The target is an ACT domain-containing protein from an unclassified Devosia: MPADVVVSNNLSEKFTVIEVSGLDRTGLLHSLTREISDLNLTIGSAHIGTYGEKAVDVFYVTDLTGQKIASKPRQRKIHAALLDVFNPKPVEERAKAVNS

The starting binder is a nanobody, numbered sequentially along its chain rather than by an antibody scheme: QVQLVESGGGLVQAGGSLRLSCTASGRTSSIIGMAWFRQAPGKEREFLATVMSFGGTTYYMDSVKGRFTISRDKGKNTVYLQMDSLKPEDTAVYYCTATLREPFGEQYWGQGTQVTVSS

The predicted pose of the binder on its target:
Amino acid sequence: MPADVVVSNNLSEKFTVIEVSGLDRTGLLHSLTREISDLNLTIGSAHIGTYGEKAVDVFYVTDLTGQKIASKPRQRKIHAALLDVFNPKPVEERAKAVNS
Amino acid sequence: QVQLVESGGGLVQAGGSLRLSCTASGRTSSIIGMAWFRQAPGKEREFLATVMSFGGTTYYMDSVKGRFTISRDKGKNTVYLQMDSLKPEDTAVYYCTATLREPFGEQYWGQGTQVTVSS
């Protein structure tokens, strides 16, 4: 089941909307919300859904100043980081990346 | 790859109601959300409302909340904008949009439908 991330500024007046979908697993939501926090994003609201084995979560986010994420490089970073949650590195490598 | 056709625009007096429709065709299974925007002459295009494909979650611009309602039919290919308590300030071209399941939410636009609210 392929993972998918969409980052869009065209679905809300005030928020950048991020839809994340893929194979559900224990701790997935926690990993997603932790990564969003680590990306210096504030979650205004979220819709969390599970449809069989598939998780479909929609996050409405801003930066720390309450603004949409307009920067394309930042949008690309967000996209890549959240996609990686579905293909996590071994715990040892992840711990080193966080501490660097 | 997605085509959007709006309908239902027209002339209506202040205080009246109007229902816009938008039918999507093509790669509709790739749509993650559909939205309505409008543009009045000399103004920037503004967001009005969104309905998401999964869960049917809606979001509204604050100024239209309570007056406008976005909805979808069972087939997910048609969205509606019910506009109540219309004001002359609502006069604009209304656009339907669809955001696709692409990394950065590629958006497709209809050609628009005119709404004119007379006092």

The site spans the target's N-terminal strand, the loop from Asn10 to Phe15, neighbouring strands bearing His47, Val56 and Val58, and a helix bearing Gln75, Arg76 and His79. The nanobody's Ile32, Phe47, Thr50, Met52 and Thr99 gather around target Leu11, while CDR2 lies against the sheet and CDR3 reaches the helix.

All structures and outcomes here are computed, with each mutation judged from a predicted complex rather than an experiment. Each step modifies the best design so far, called the template.

The first step is T50F in CDR2, and predicted affinity decreases. Thr50 rests against target Leu11 and hydrogen-bonds to its backbone, whereas the variant cannot be placed reliably on the target. Phenylalanine has no hydroxyl for that bond and is probably too bulky for the space.

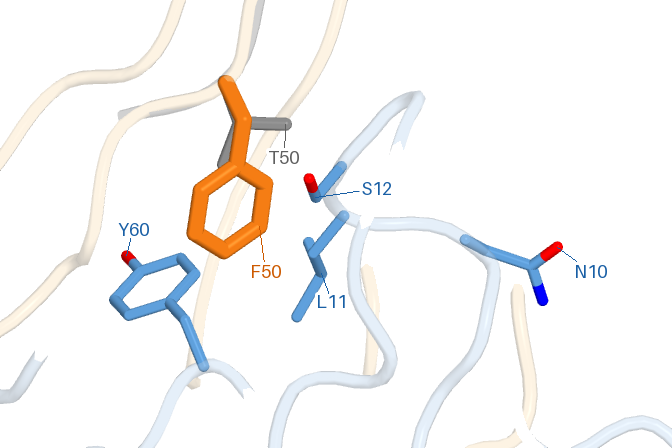
T50F laid onto the earlier pose near target Asn10, Leu11, Ser12 and Tyr60, with the old side chain gray, the new one orange and target residues blue. The close-ups each come from a single predicted structure, whose polar contacts are dashed; a bond that most other predictions lack is treated as absent in the text.

With E102S in CDR3, predicted affinity increases. Both glutamate and serine only graze target Val5 and Val6, so the contacts do not explain the gain. Removing a negative charge from the vicinity of the target's acidic Asp4 and Glu19 may help. Ser102 enters the template.

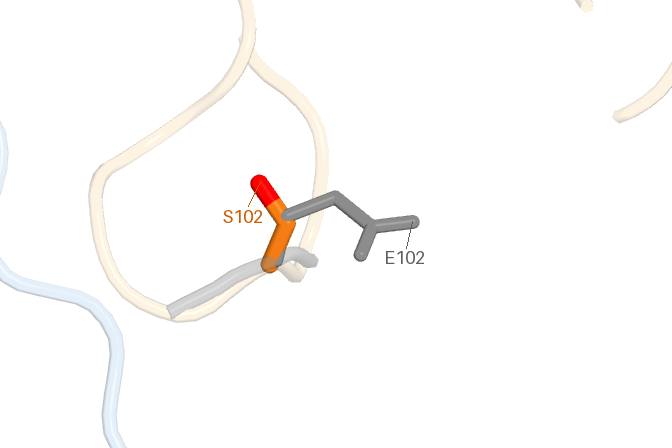
E102S, with no target residue close enough to be drawn.

T99S, also in CDR3, brings a large decrease in predicted affinity. Thr99 sits against target Leu11, and with serine the modelled binding mode becomes uncertain. Only a methyl group is removed, which suggests that it helps enclose the leucine or shape the base of the loop. Thr99 stays.

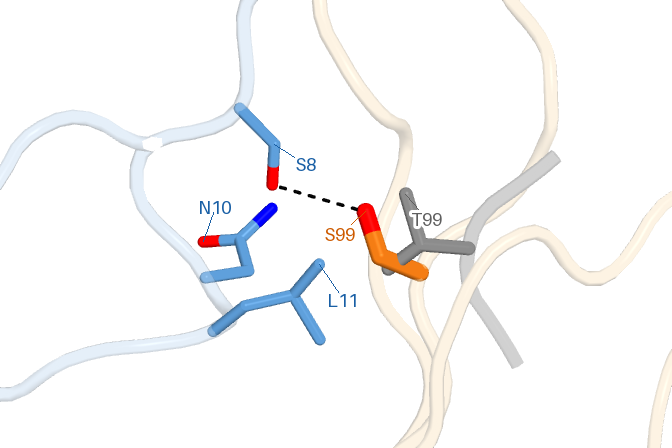
T99S near target Ser8, Asn10 and Leu11.

Further along CDR3, F104V sharply decreases predicted affinity. Phe104 lies against Gln75, Arg76 and His79 of the target's helix, and the valine variant has no dependable pose. A flat ring can cover the long side chains of glutamine and arginine, which a short, branched residue probably cannot reach.

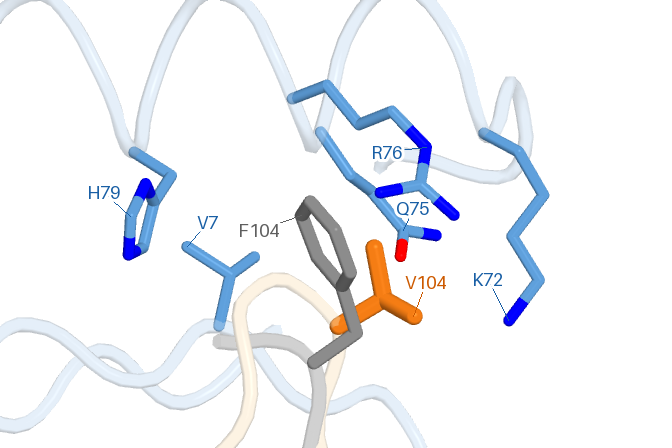
F104V near target Val7, Lys72, Gln75, Arg76 and His79.

The next step combines G55I and T57S in CDR2, and predicted affinity increases. Gly55 only brushed target Tyr51, but isoleucine settles against His47 and Ile48. Thr57 had marginal contact with target His47 and Tyr60 in this template, while serine leans on His47 and hydrogen-bonds to it.

Elsewhere, binder Tyr59 gains a hydrogen bond to target Ser12 and the Gly105 backbone gains one to Asn10, although binder Ile32 loses touch with Glu19. Better coverage of the sheet is a plausible cause, but the credit cannot be divided between the mutations. Both are carried forward.

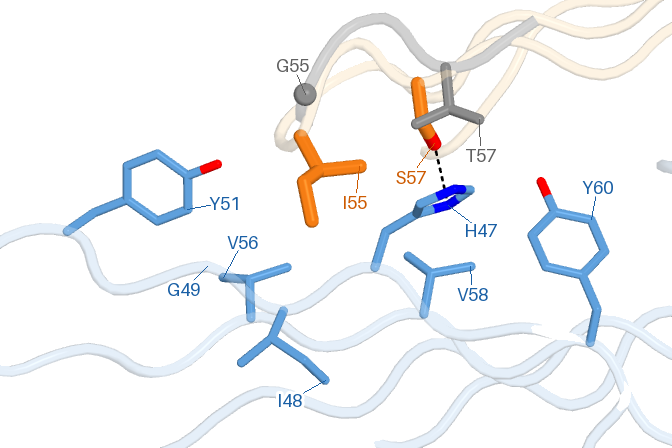
G55I and T57S near target His47, Ile48, Gly49, Tyr51, Val56, Val58 and Tyr60.

Pairing M52T in CDR2 with Q107M in CDR3 produces a steep decrease in predicted affinity. Met52 bridges target Leu11 and Val58, and Gln107 rests against Asn10, but the double mutant has no well-defined placement. Threonine may be too short for that hydrophobic patch, or methionine a poor partner for the polar asparagine. Neither mutation is kept.

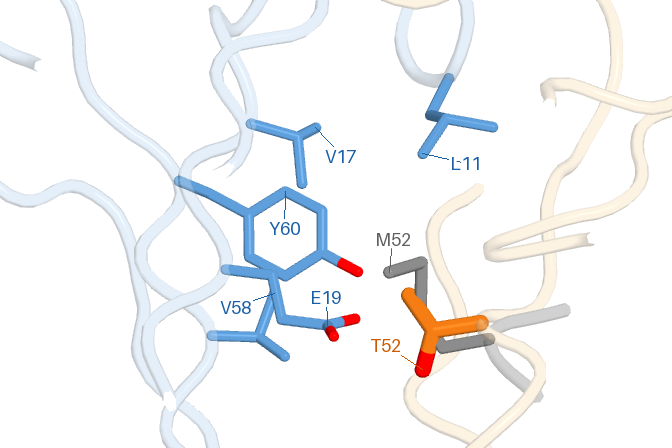
M52T near target Leu11, Val17, Glu19, Val58 and Tyr60.

When I55G and F104Y are made together, predicted affinity decreases greatly. Glycine gives up the isoleucine's hold on target His47 and Ile48, and tyrosine keeps contact with Arg76 but loses Gln75. The hydrogen bonds from binder Ser57 to His47 and Tyr59 to Ser12 also vanish. With two patches disturbed, this step alone cannot assign the loss.

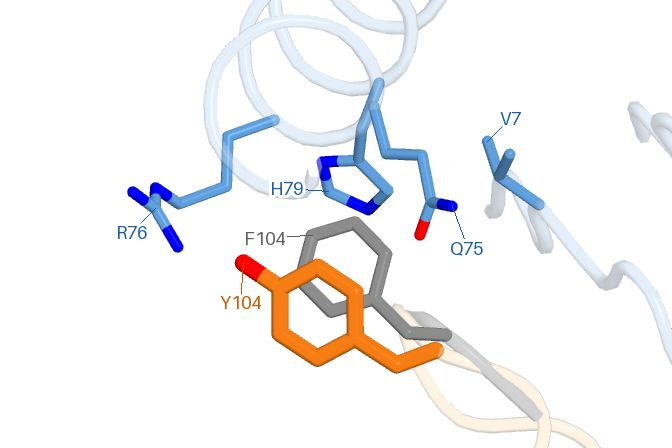
F104Y near target Val7, Gln75, Arg76 and His79.

S57G causes a large decrease in predicted affinity. Serine's hydrogen bond and close fit to target His47 shrink to a glancing contact. Binder Ile55 also leaves Ile48, and Tyr59 loses its bond to Ser12. These wider changes suggest that a flexible glycine loosens this whole stretch of CDR2, so Ser57 remains.

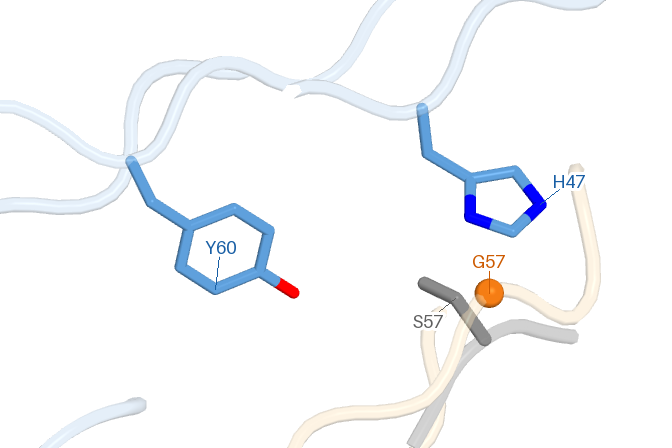
S57G near target His47 and Tyr60.

In CDR1, G33D makes predicted affinity decrease steeply. Gly33 just reaches target Leu11, and the aspartate variant cannot be docked with confidence. Burying a carboxylate beside a leucine would strip it of water with little in return.

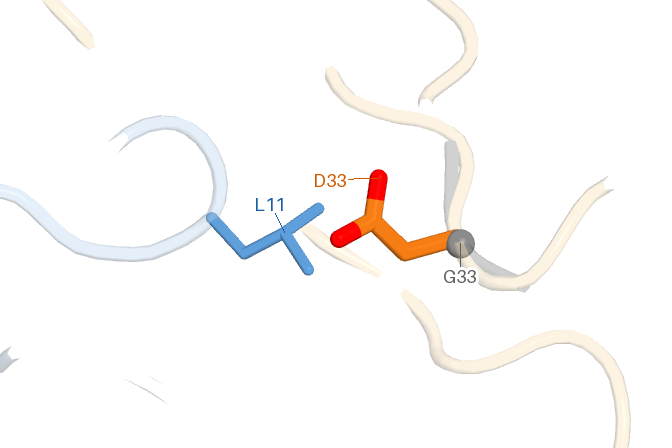
G33D laid onto the earlier pose near target Leu11.

At the same position, G33S also strongly decreases predicted affinity. The faint contact with target Leu11 again gives way to an unreliable pose. Serine is small and neutral, so charge is not the whole explanation, and a polar group may itself be unwelcome here. The template keeps Gly33.

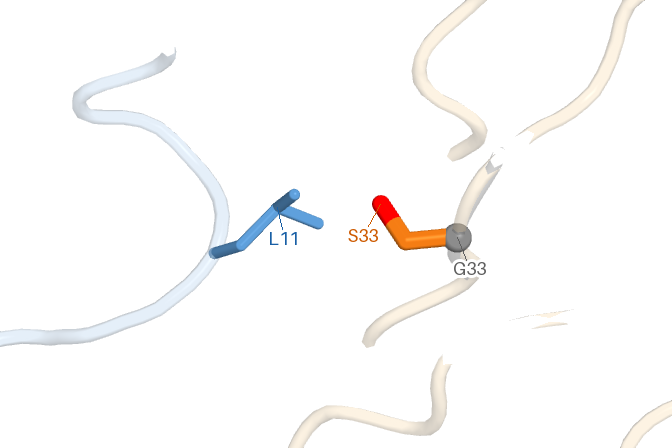
G33S laid onto the earlier pose near target Leu11.

F104Y now comes alone, and the result is a large decrease in predicted affinity. As before, the ring stays on target Arg76 but parts from Gln75. This mutation is therefore costly even with Ile55 in place, perhaps because the added hydroxyl shifts the ring out of its seat.

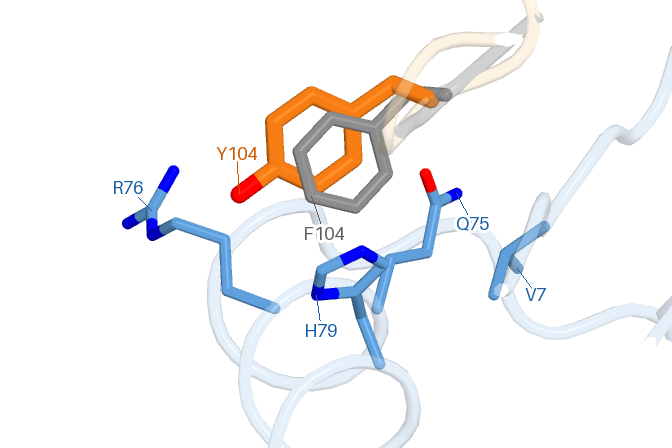
F104Y as a single mutation near target Val7, Gln75, Arg76 and His79.

Under F104T, predicted affinity decreases sharply. Threonine merely skims target Val7, Lys72, Gln75 and Arg76. Binder Arg101 picks up contact with Val6, but three hydrogen bonds disappear: Pro103 to Val7, Gly105 to Asn10 and Tyr59 to Ser12. Taken with valine and tyrosine, this suggests that the size and nonpolar tip of phenylalanine help hold CDR3 in position.

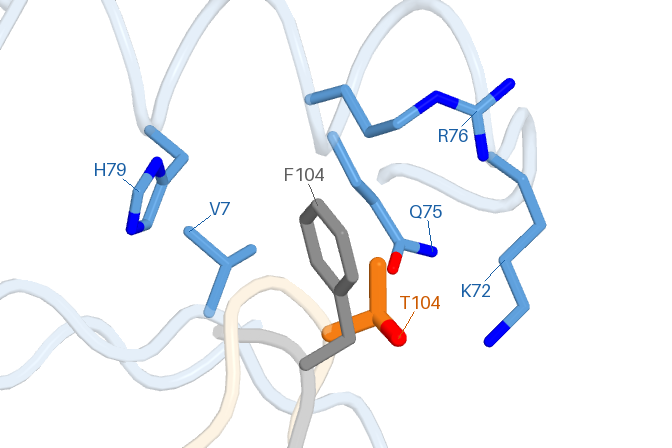
F104T near target Val7, Lys72, Gln75, Arg76 and His79.

The following step introduces Y59P and S102P, and predicted affinity decreases. Tyr59 hydrogen-bonds to target Ser12 and covers Ser12, Phe15 and Tyr60, while proline retains only a slight touch on Tyr60. Position 102 grazes Val5 and Val6 either way.

Binder Gln107 gains a hydrogen bond to Asn10, but Ile55 loses Ile48 and Ser57 loses its hold on His47. The contacts point toward the missing tyrosine, though either proline could strain the backbone. The template is unchanged.

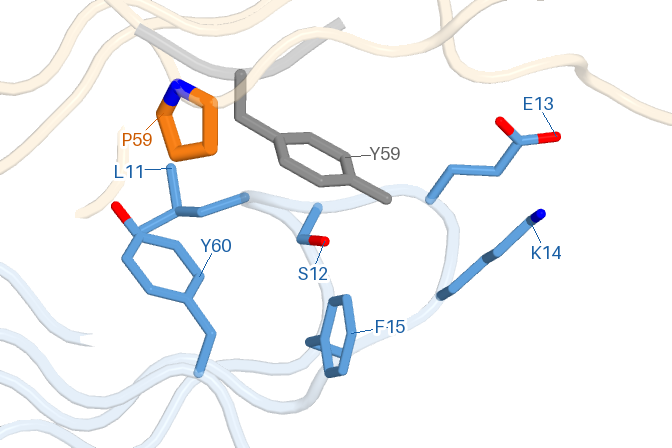
Y59P near target Leu11, Ser12, Glu13, Lys14, Phe15 and Tyr60.

Back at position 50, T50S gives a large increase in predicted affinity. Like threonine, serine touches target Leu11 and hydrogen-bonds to its backbone. Binder Ser57 switches its hydrogen bond from His47 to Tyr60, and Tyr59 loses its bond to Ser12.

These exchanges do not account for so large a gain. One reading, consistent with the phenylalanine result, is that space is tight and shedding a methyl lets Leu11 sit more comfortably. Ser50 joins the template.

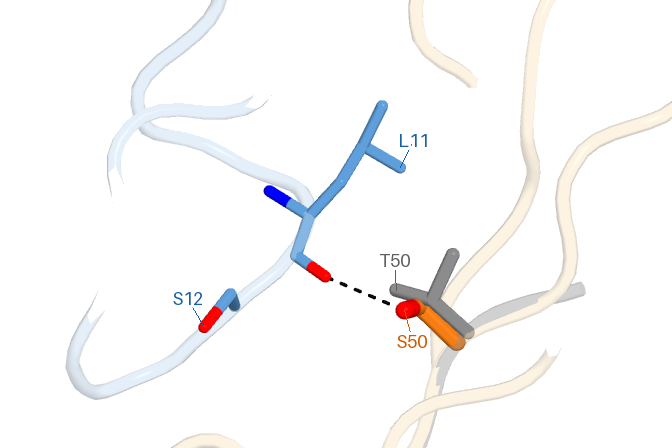
T50S near target Leu11 and Ser12.

G33A comes next, and predicted affinity increases. The new methyl turns glycine's marginal contact with target Leu11 into close packing. Binder Tyr59 regains its bond to Ser12, while Met52 loses contact with Val17, Ile55 with Val58, and Ser57 its bond to Tyr60.

Set against aspartate and serine, alanine suggests that this spot suits a small nonpolar group, although those two were tried before Ser50 was present. Ala33 is carried forward.

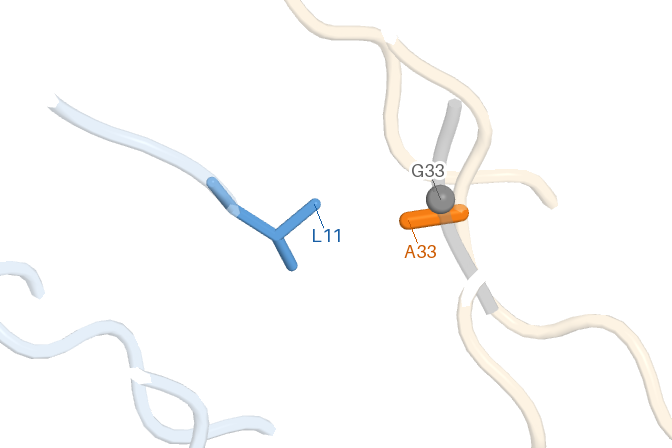
G33A near target Leu11.

F54E in CDR2 leaves predicted affinity essentially unchanged. Both side chains lie against target Val56, glutamate adds a salt bridge to target Lys54, and binder Ile55 gains contact with Val56. The ion pair may only repay the lost ring and the cost of drawing charges out of water. Phe54 is retained.

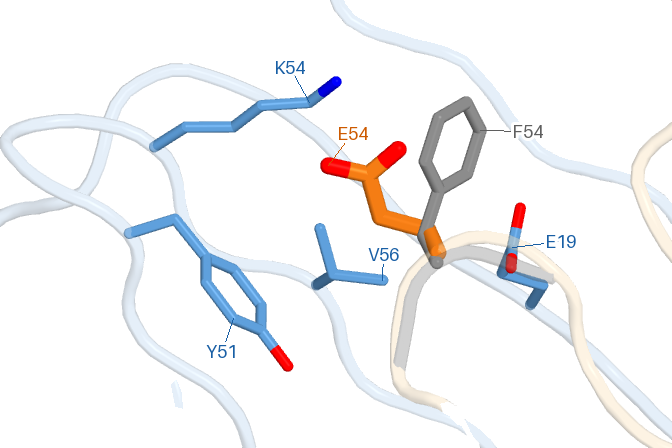
F54E near target Glu19, Tyr51, Lys54 and Val56.

The best design carries G33A, T50S, G55I, T57S and E102S, with a confidently modelled interface and a predicted affinity far above the start: QVQLVESGGGLVQAGGSLRLSCTASGRTSSIIAMAWFRQAPGKEREFLASVMSFIGSTYYMDSVKGRFTISRDKGKNTVYLQMDSLKPEDTAVYYCTATLRSPFGEQYWGQGTQVTVSS

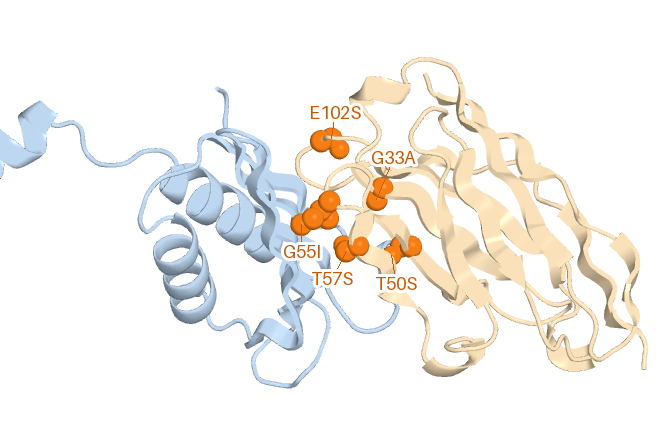
The final complex, with the target pale blue, the binder pale orange and side chains that differ from the start as orange spheres.

Above all, the predictions favor a snug enclosure for target Leu11. That means a small nonpolar alanine at binder position 33, a small hydroxyl at 50 to bond with the leucine's backbone, and threonine at 99, with Phe47 and Met52 alongside. Polar groups at 33, bulk at 50 and trimming 99 to serine are best avoided.

Along the target's sheet, they favor Ile55 and Ser57 as a pair against His47 and Ile48, with Tyr59 covering Ser12 and Phe15. Glycine at 57 is disfavored, as are prolines at 59 and 102 together, while position 54 accepts phenylalanine or glutamate.

In CDR3, the models prefer serine to glutamate at 102 and retain the backbone bond from Pro103 to target Val7. Against the helix at Gln75 and Arg76, they call for phenylalanine at 104, where both smaller side chains and tyrosine come at a large predicted cost.